# Designing a nanobody against hydroxyacylglutathione hydrolase

The starting design is a 125-residue nanobody that reaches its target, hydroxyacylglutathione hydrolase, with all three CDR loops. The site is made mostly of loops, with a few helical residues. All structures and binding outcomes here are computed predictions, and none comes from an experiment.

Target sequence: MRLTALPAFEDNYIWALVAADGRAVIVDPGQAEPVFAAAEREGFTPSAVLLTHHHADHIGGVAALQQRWPDLELFGPADERSPADARQVGQGERLTLLGMGFEVLEVPGHTRSHIAFVTDEHLFSGDTLFSLGCGRMFEGTAPQMFDSLQRLASLPGETLVCCGHEYTLANASFALHVDPTNAALQRRQQEAQAMRQAARPTLPISLKSELATNPFLRTSSSEIRAAAAARASCALSSDVDVFAELRRWKDEFRA

Starting nanobody: QVQLVESGGGSVQAGGSLRLSCAASGQTSNILTVGWFRQAPGKEREGVAALFRPADYTYYADSVKGRFTVSLDNAKNTVYLQMNSLKPEDTALYYCAASRGSADNFYDLEERGYWGQGTQVTVSA

Co-folded model of the target and the binder:
């Protein structure tokens, strides 16, 4: 199995897992053309599509992919806004694709029906967990998103986070504003900057790295709790309250 | 390249209404966010209203919530700003902005956006 990140739009990633026999699993194809180009260039054939949520920049290429490859299997959340012919999958469901096991986790927050796909090596988190950040809560609440992030944070540290967007440097700006003395975070920002200067993706990234650096996974840190409390101008009594303040702060943050 | 052309500005009495239009042309496929900013004389440009298409999510400056509505006509590639209950402090040059990247807040849209040349709105007391 080989993992490839396919850029789409300005900052999306479509993920491709390619088996030795040339069949592939495609995650969140918001555009079809990057998949067509990669399939031709690398000689793979998509056999399945995994959808983390219904947003147009994650599902917009599905119809064209199905037209080109009519036998595609399609899997997505239980949401009427997802493609109608997708098999709806939910918490704890297991799939076998290309001889590899995928487990589905429900991770509401960014959308009310957002799911993630987990293999032994990879987490396809969509827009729930980013490097150094997390998704905005368009349809969820802070307790939901916090619980979802904690569920993802409980995965093995070696798990590689394959998220939906190239947001790492923008997220690093906020993260360093909140947690400026975090040496691991400083190193991650420097590494990501070098990667982007070389036109390379900053993803995938280990969950272990995110646990050490991502302020949305570090709400129990005394430094982060203090920064959030100062921002809120009041004491914050729970990790969920710290998370909520960080998300609100980031929504308004100017780098 | 994307080109944005605003129209519909003008003069109106306080309490009145105006509807601004922004026509998008050029490489408009995959525009993900459209919105409006304004700049009053002597002030910094500020976000007014925007629509993040992937989530069908609209967001507004506090000063205009409940009075202004942003909308999009996909067939015409045209974004609208309906401005009701206008106040003299709404007097400004109004700019249309659009982004092909995810811009679900005004700061990201401002940083990443393509811009129109603006249309003047003047609200008299």
């Amino acid at each position: 199995m080989r993992l490839t990140a396919l850029p789409a739009f300005e900052d999306n990633y479509i993920w491709a897992l390619v088996a030795a026999d040339g069949r592939a699993v495609i995650v969140d194809p918001g555009q079809a053309e990057p998949v067509f180009a990669a399939a031709e260039r690398e000689g793979f054939t998509p056999s399945a599509v995994l959808l983390t949520h219904h947003h147009a920049d994650h599902i917009g290429g599905v119809a064209a992919l199905q037209q080109r490859w009519p036998d595609l299997e399609l899997f997505g959340p239980a949401d009427e806004r997802s493609p109608a012919d997708a098999r709806q999958v939910g918490q704890g469901e297991r799939l076998t694709l290309l001889g590899m096991g995928f487990e589905v986790l429900e991770v509401p927050g960014h959308t009310r029906s957002h799911i993630a796909f987990v293999t032994d090596e990879h987490l396809f988190s969509g827009d729930t967990l980013f490097s150094l950040g997390c998704g905005r809560m368009f349809e969820g609440t802070a307790p939901q998103m916090f619980d979802s992030l904690q569920r993802l944070a409980s995965l093995p540290g070696e798990t590689l986070v394959c998220c939906g967007h190239e947001y790492t440097l923008a997220n690093a700006s906020f993260a360093l504003h909140v947690d400026p003395t975090n040496a691991a975070l400083q190193r991650r920002q420097q590494e990501a900057q070098a990667m982007r200067q070389a036109a390379r993706p900053t993803l995938p990234i280990s969950l272990k790295s995110e646990l050490a650096t991502n302020p949305f996974l570090r709400t129990s840190s005394s430094e982060i709790r203090a920064a959030a409390a100062a921002r809120a101008s009041c004491a914050l009594s729970s990790d969920v309250d710290v998370f909520a303040e960080l998300r609100r702060w980031k929504d308004e943050f100017r780098a | 390249q994307v080109q944005l052309v605003e129209s519909g500005g003008g003069s109106v009495q306080a309490g009145g209404s105006l509807r601004l239009s922004c026509a998008a042309s050029g490489q408009t496929s995959n525009i993900l966010t459209v919105g409006w900013f304004r700049q009053a004389p002597g002030k910094e440009r500020e976000g007014v209203a925007a629509l993040f298409r992937p989530a069908d999510y609209t967001y507004y400056a506090d000063s205009v919530k409940g009075r202004f509505t942003v909308s999009l006509d996909n067939a015409k590639n045209t974004v609208y700003l309906q401005m009701n209950s206008l106040k003299p402090e709404d007097t400004a040059l109004y700019y249309c902005a659009a982004s092909r990247g995810s811009a679900d807040n005004f700061y990201d849209l401002e940083e990443r956006g393509y811009w129109g040349q603006g249309t003047q709105v003047t609200v008299s007391a």

Numbering is sequential along each chain and follows no antibody scheme. Residues belong to the nanobody unless marked as the target's.

In CDR1, N30 and L32 rest on target F9. In CDR2, F52, A55 and Y57 gather around target F138, while P54 lies against target H55 and D57. CDR3 forms salt bridges from D104 to target R136 and from R112 to target D11. Each candidate is made from, and compared with, the best design so far, called the template.

1. N30Y + Y107N gives a poorer predicted binder. In the template, N30 packs against target F9 and hydrogen-bonds to target Q31, and Y107 lies against target R254. The candidate has no reliable pose, so neither change can be singled out.

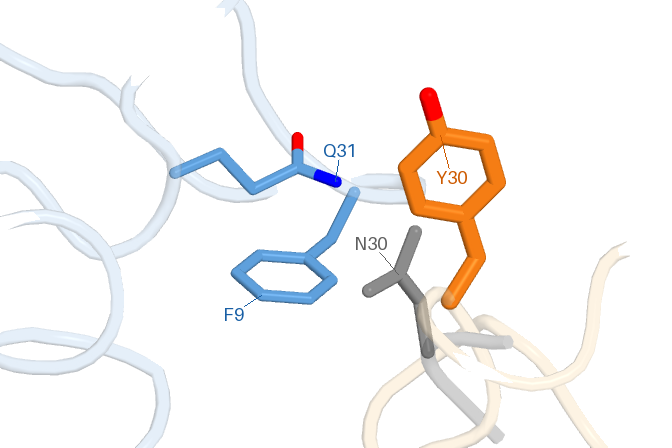
N30Y beside target F9 and Q31, with the old side chain gray, the new one orange and target residues blue. Only one of the repeated predictions is pictured each time, with dashes for its possible hydrogen bonds; the text follows the consensus of the predictions, so the two can differ.

2. F52W also makes a poorer predicted binder. The phenylalanine in CDR2 packs against target F138. Tryptophan is aromatic too, but bulkier, and may not fit in these surroundings, although the pose is too uncertain to show this.

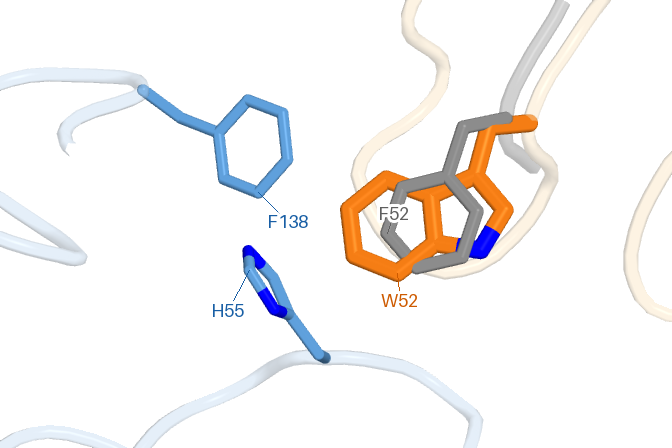
F52W with target H55 and F138.

3. With R100G + Y107N, the candidate is a better predicted binder and becomes the template. The side chain of R100 rested on target E10, whereas G100 hydrogen-bonds to it through the main chain, including a backbone-to-backbone bond. Glycine may let CDR3 approach more closely. N107 still lies against target R254 and adds a hydrogen bond to it. The two contributions cannot be separated here.

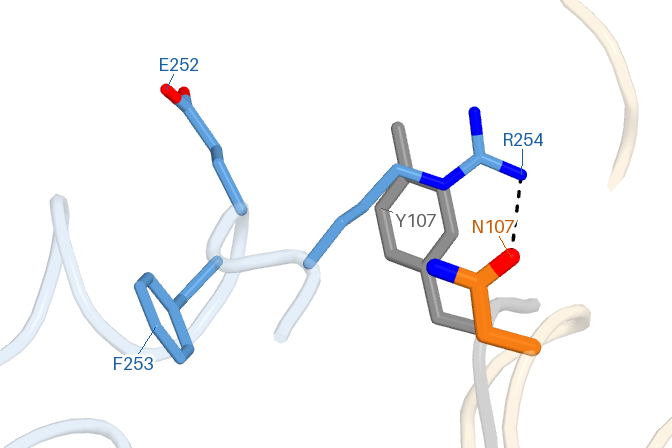
Y107N near target E252, F253 and R254.

4. S102G + A103L yields a better predicted binder, and both changes are carried forward. S102 hydrogen-bonded to target Y167, while G102 bonds through its backbone to target R136. A103 had no steady partner, but L103 packs against the target's helical Y167 and A170 and makes a backbone hydrogen bond to that tyrosine. The added nonpolar contact may help offset the loss of the salt bridge from D104 to target R136.

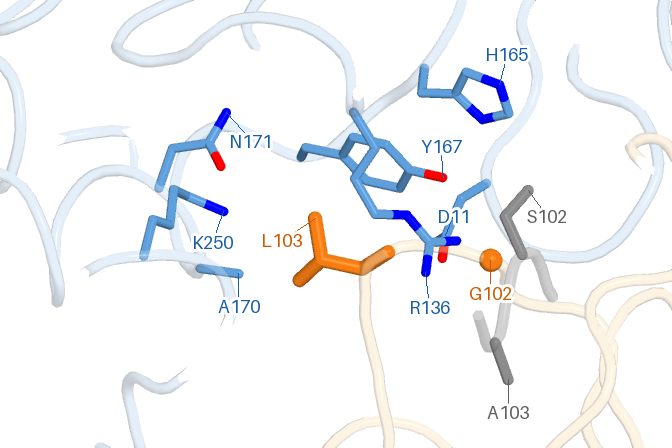
S102G + A103L among target residues including R136, Y167 and A170.

5. F52Q is a far poorer predicted binder. Glutamine trades the ring contact with target F138 for a hydrogen bond to target D57. The pose shifts, so that P54 leaves target H55 and D57, and A55 leaves target F138. A polar bond seems an inadequate substitute for the packing that seats CDR2.

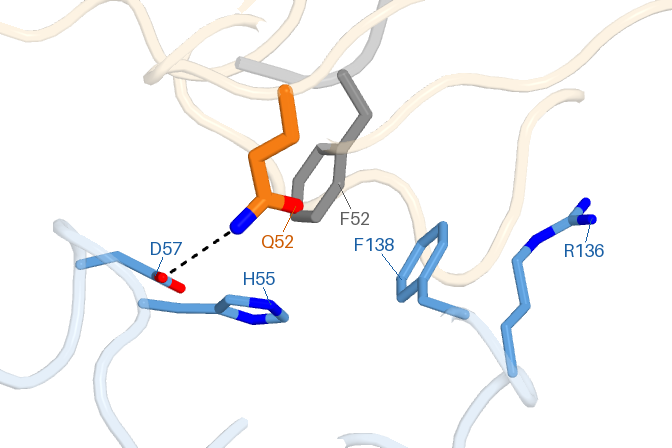
F52Q with target H55, D57, R136 and F138.

6. S29Y + D104G produces a much poorer predicted binder. Position 29 in CDR1 only grazes the target with either side chain, and position 104 makes little contact before or after. L103 loses its packing on target A170, but these small differences do not explain so large a decline.

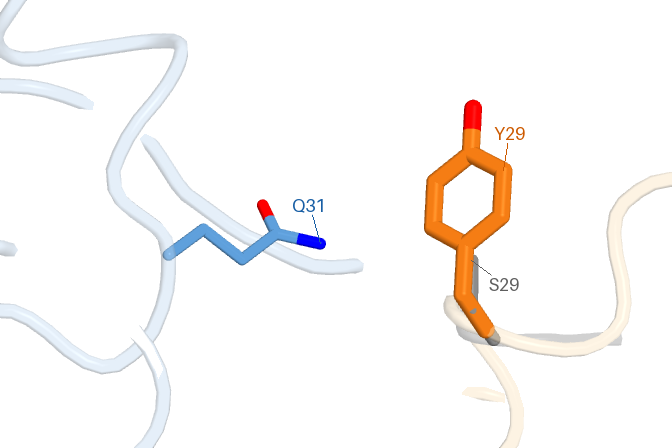
S29Y beside target Q31.

7. The L32D + F52L candidate is a far poorer predicted binder, with no dependable pose. L32 packed against target F9 and D57, so aspartate would bring a negative charge next to a nonpolar ring and another acid. F52L removes the aromatic partner of target F138. Either could be costly.

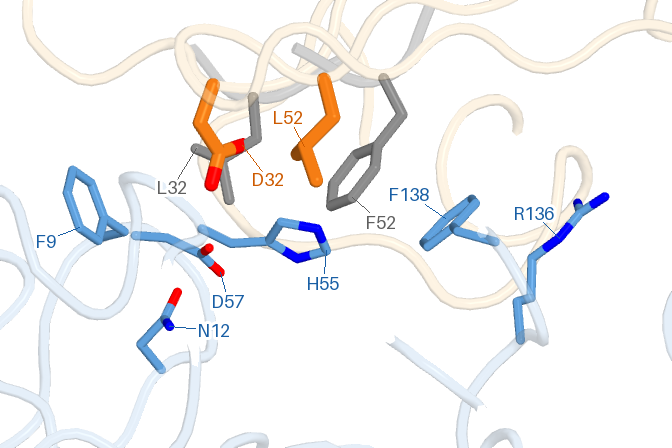
L32D + F52L among target residues including F9, D57 and F138.

8. G100N + D104S likewise leaves a much poorer predicted binder, which cannot be placed with confidence. A side chain at 100 may obstruct the backbone bonds that glycine makes to target E10. However, the acid at 104, in light contact with target R136 and K250, is removed at the same time.

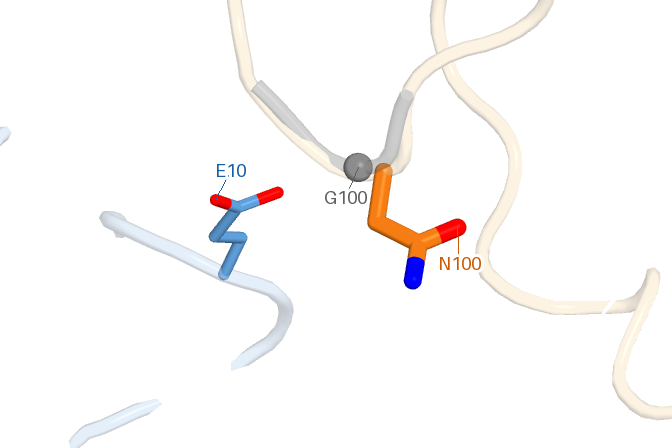
G100N beside target E10.

9. From F52A + G102E comes a far poorer predicted binder with an uncertain pose. Alanine has little to offer target F138 in place of a ring. Glutamate adds bulk and charge where G102 made a backbone bond to target R136, possibly crowding CDR3.

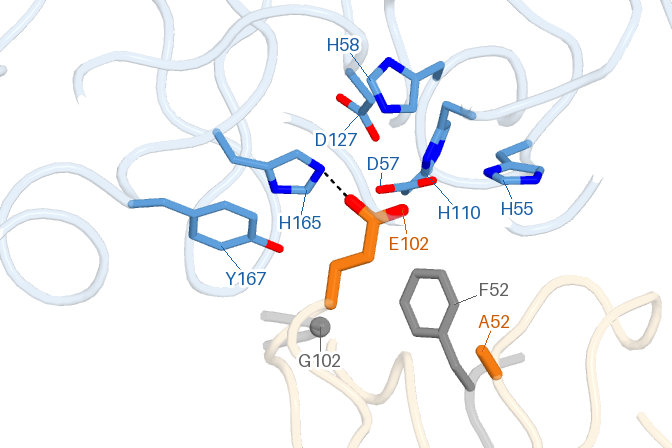
F52A + G102E among target residues including H55, D57, H165 and Y167.

10. L103I + N105D gives a poorer predicted binder. Isoleucine only brushes target R136 and Y167, losing leucine's backbone bond to that tyrosine and its packing on the helix. Branching nearer the backbone may suit this spot less well. Position 105 makes only slight contact as either asparagine or aspartate.

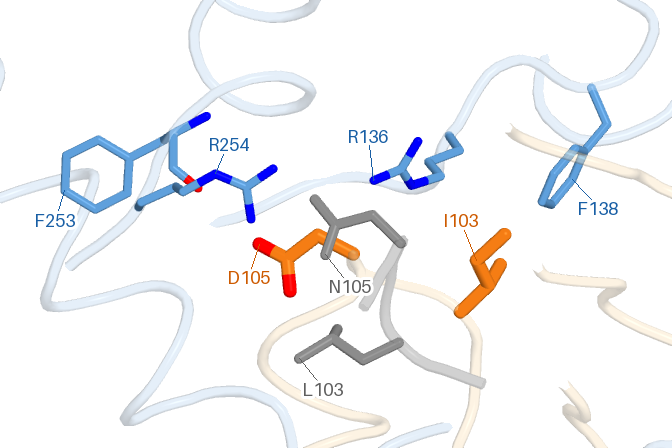
L103I + N105D with target R136, F138, F253 and R254, the old binder overlaid on the new pose.

11. N107Y, which restores the original residue, makes a better predicted binder and the next template. Asparagine was by now hydrogen-bonding to the backbone of target F253. Tyrosine instead packs against target R254, and a broad ring is a natural partner for arginine's flat side chain. Framework residues join in, E44 with a salt bridge and R45 with a backbone bond to the same arginine. This suggests that R100G drove the gain in candidate 3, though it is never tested alone.

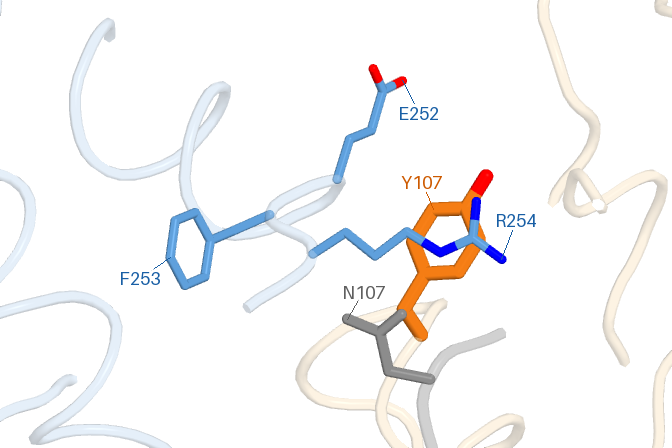
N107Y near target E252, F253 and R254.

12. With S29F + N105I, the result is a far poorer predicted binder whose placement is unclear. S29 scarcely meets target F9, but in this template N105 hydrogen-bonds to the backbone of target K250 and F253 and packs against target D251. An isoleucine side chain cannot make such bonds, which is a plausible cause.

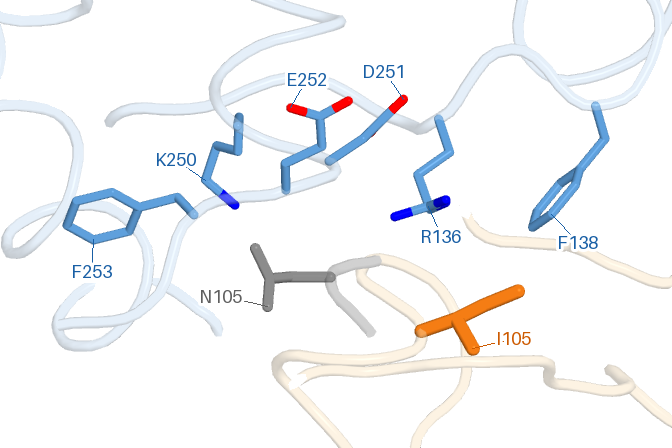
N105I among target residues including K250, D251 and F253.

13. F52L + Y57W is a poorer predicted binder. Both original rings packed against target F138. W57 keeps that contact and adds target H55, but L52 packs only on the histidine, and P54 loses its backbone bond to target A56. The rearranged CDR2 may be less well seated.

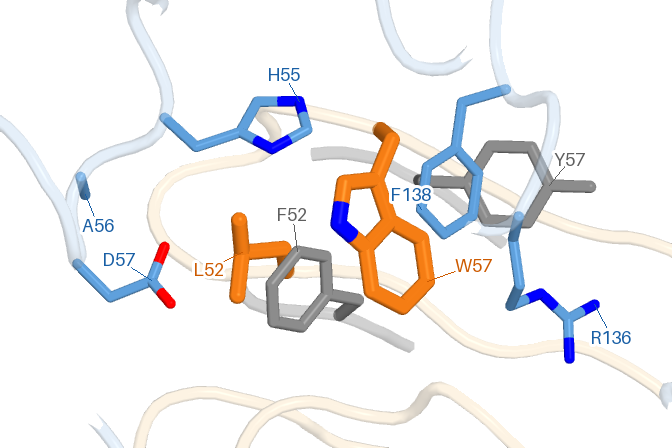
F52L + Y57W with target H55, A56, D57, R136 and F138.

14. G101Y + Y107W yields a poorer predicted binder. Y101 replaces glycine's backbone bond to target E10 with packing on target E10 and D11. W107 still rests on target R254, but the framework bonds to that arginine disappear. The extra bulk seems to come at the cost of polar contacts.

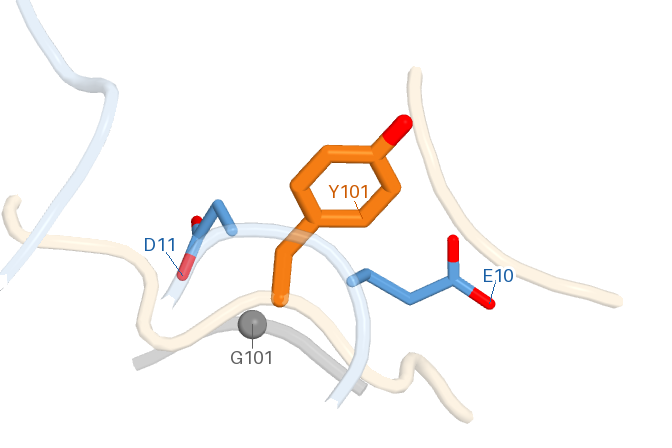
G101Y beside target E10 and D11.

15. D108E, a single added methylene in CDR3, gives a far poorer predicted binder. D108 had no steady partner, and E108 only skims target K250. Elsewhere, backbone bonds from R45 to target R254 and from P54 to target A56 are lost, as is D104's packing on target Y167. The local contacts do not explain this, so aspartate may help shape the loop.

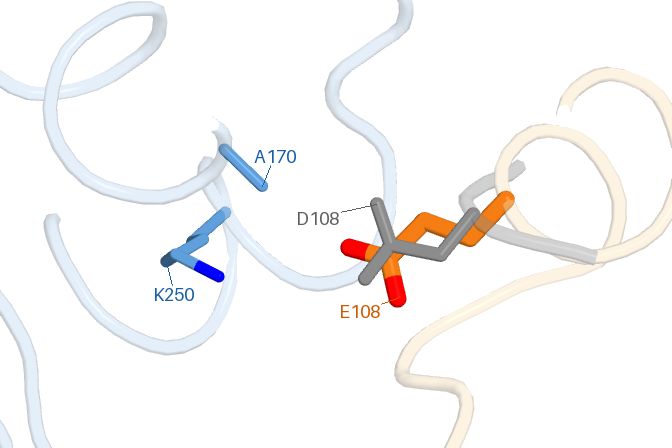
D108E near target A170 and K250.

16. The F52R + G102P candidate is a much poorer predicted binder and finds no convincing pose. Arginine puts a charge where a ring met target F138. Proline restricts the backbone where flexible G102 passed lightly by target D11 and Y167. The two effects cannot be told apart.

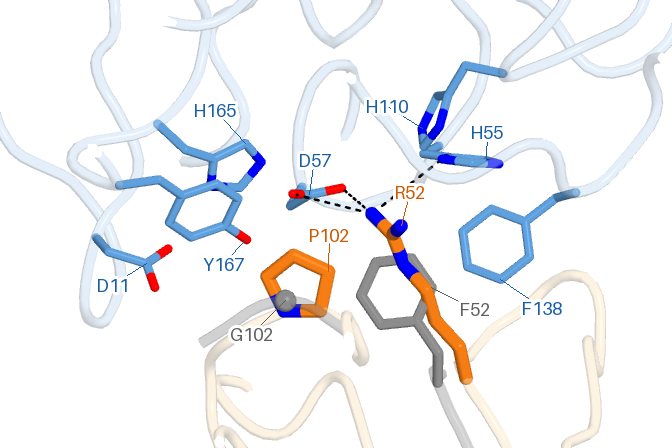
F52R + G102P among target residues including D11, F138 and Y167.

17. F52W + P54A makes a better predicted binder, and both changes are kept. W52 packs against target R136 as well as F138. A54 gives up proline's contact with target H55 but retains the packing on target A56 and D57 and the backbone bond to the former. Since F52W alone fared worse in candidate 2, its value appears to depend on context. Removing proline may make room for it, but CDR3 also differs between the two candidates.

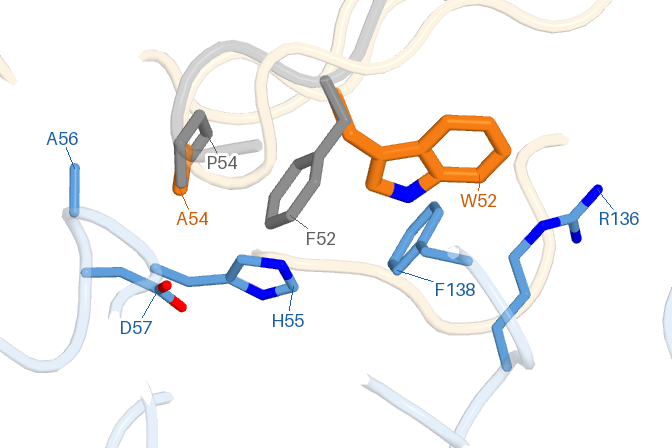
F52W + P54A with target H55, A56, D57, R136 and F138.

Candidate 17 is the best design overall, a far better predicted binder than the start, with a confidently modelled interface. Its net changes are F52W + P54A + R100G + S102G + A103L.

Final nanobody: QVQLVESGGGSVQAGGSLRLSCAASGQTSNILTVGWFRQAPGKEREGVAALWRAADYTYYADSVKGRFTVSLDNAKNTVYLQMNSLKPEDTALYYCAASGGGLDNFYDLEERGYWGQGTQVTVSA

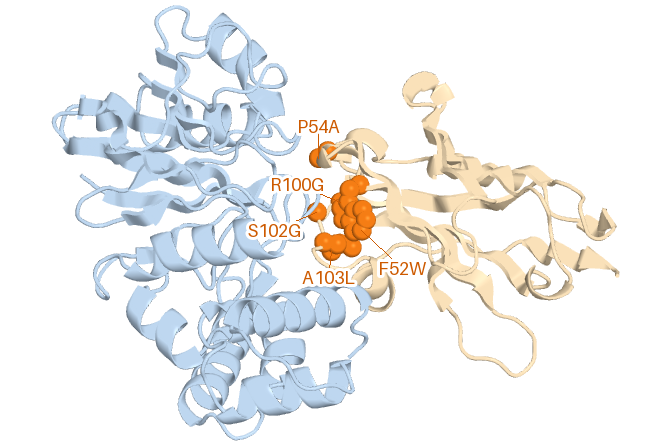
The final complex, with the target pale blue, the nanobody pale orange and side chains that differ from the start as orange spheres.

The predictions favor aromatic side chains at two positions: 52 against target F138, and 107 against target R254, where tyrosine does best. Tryptophan at 52 is favored only in the later design with alanine at 54. In CDR3 they favor glycines at 100 to 102, letting the backbone reach target E10 and D11, and leucine at 103 beside target Y167.

The final model also relies on polar partners for the target's charged surface. D104 pairs with target R247 and K250, E110 with target R254, and R112 with target D11, while N105 bonds to the backbone of target K250 and F253. N30 and L32 cover target F9.

The predictions disfavor a nonaromatic residue at 52 and even a slightly longer acid at 108. Bulk in the glycine stretch, an acid at 32, loss of the acid at 104 and a nonpolar residue at 105 also look best avoided, though each is seen only alongside another change.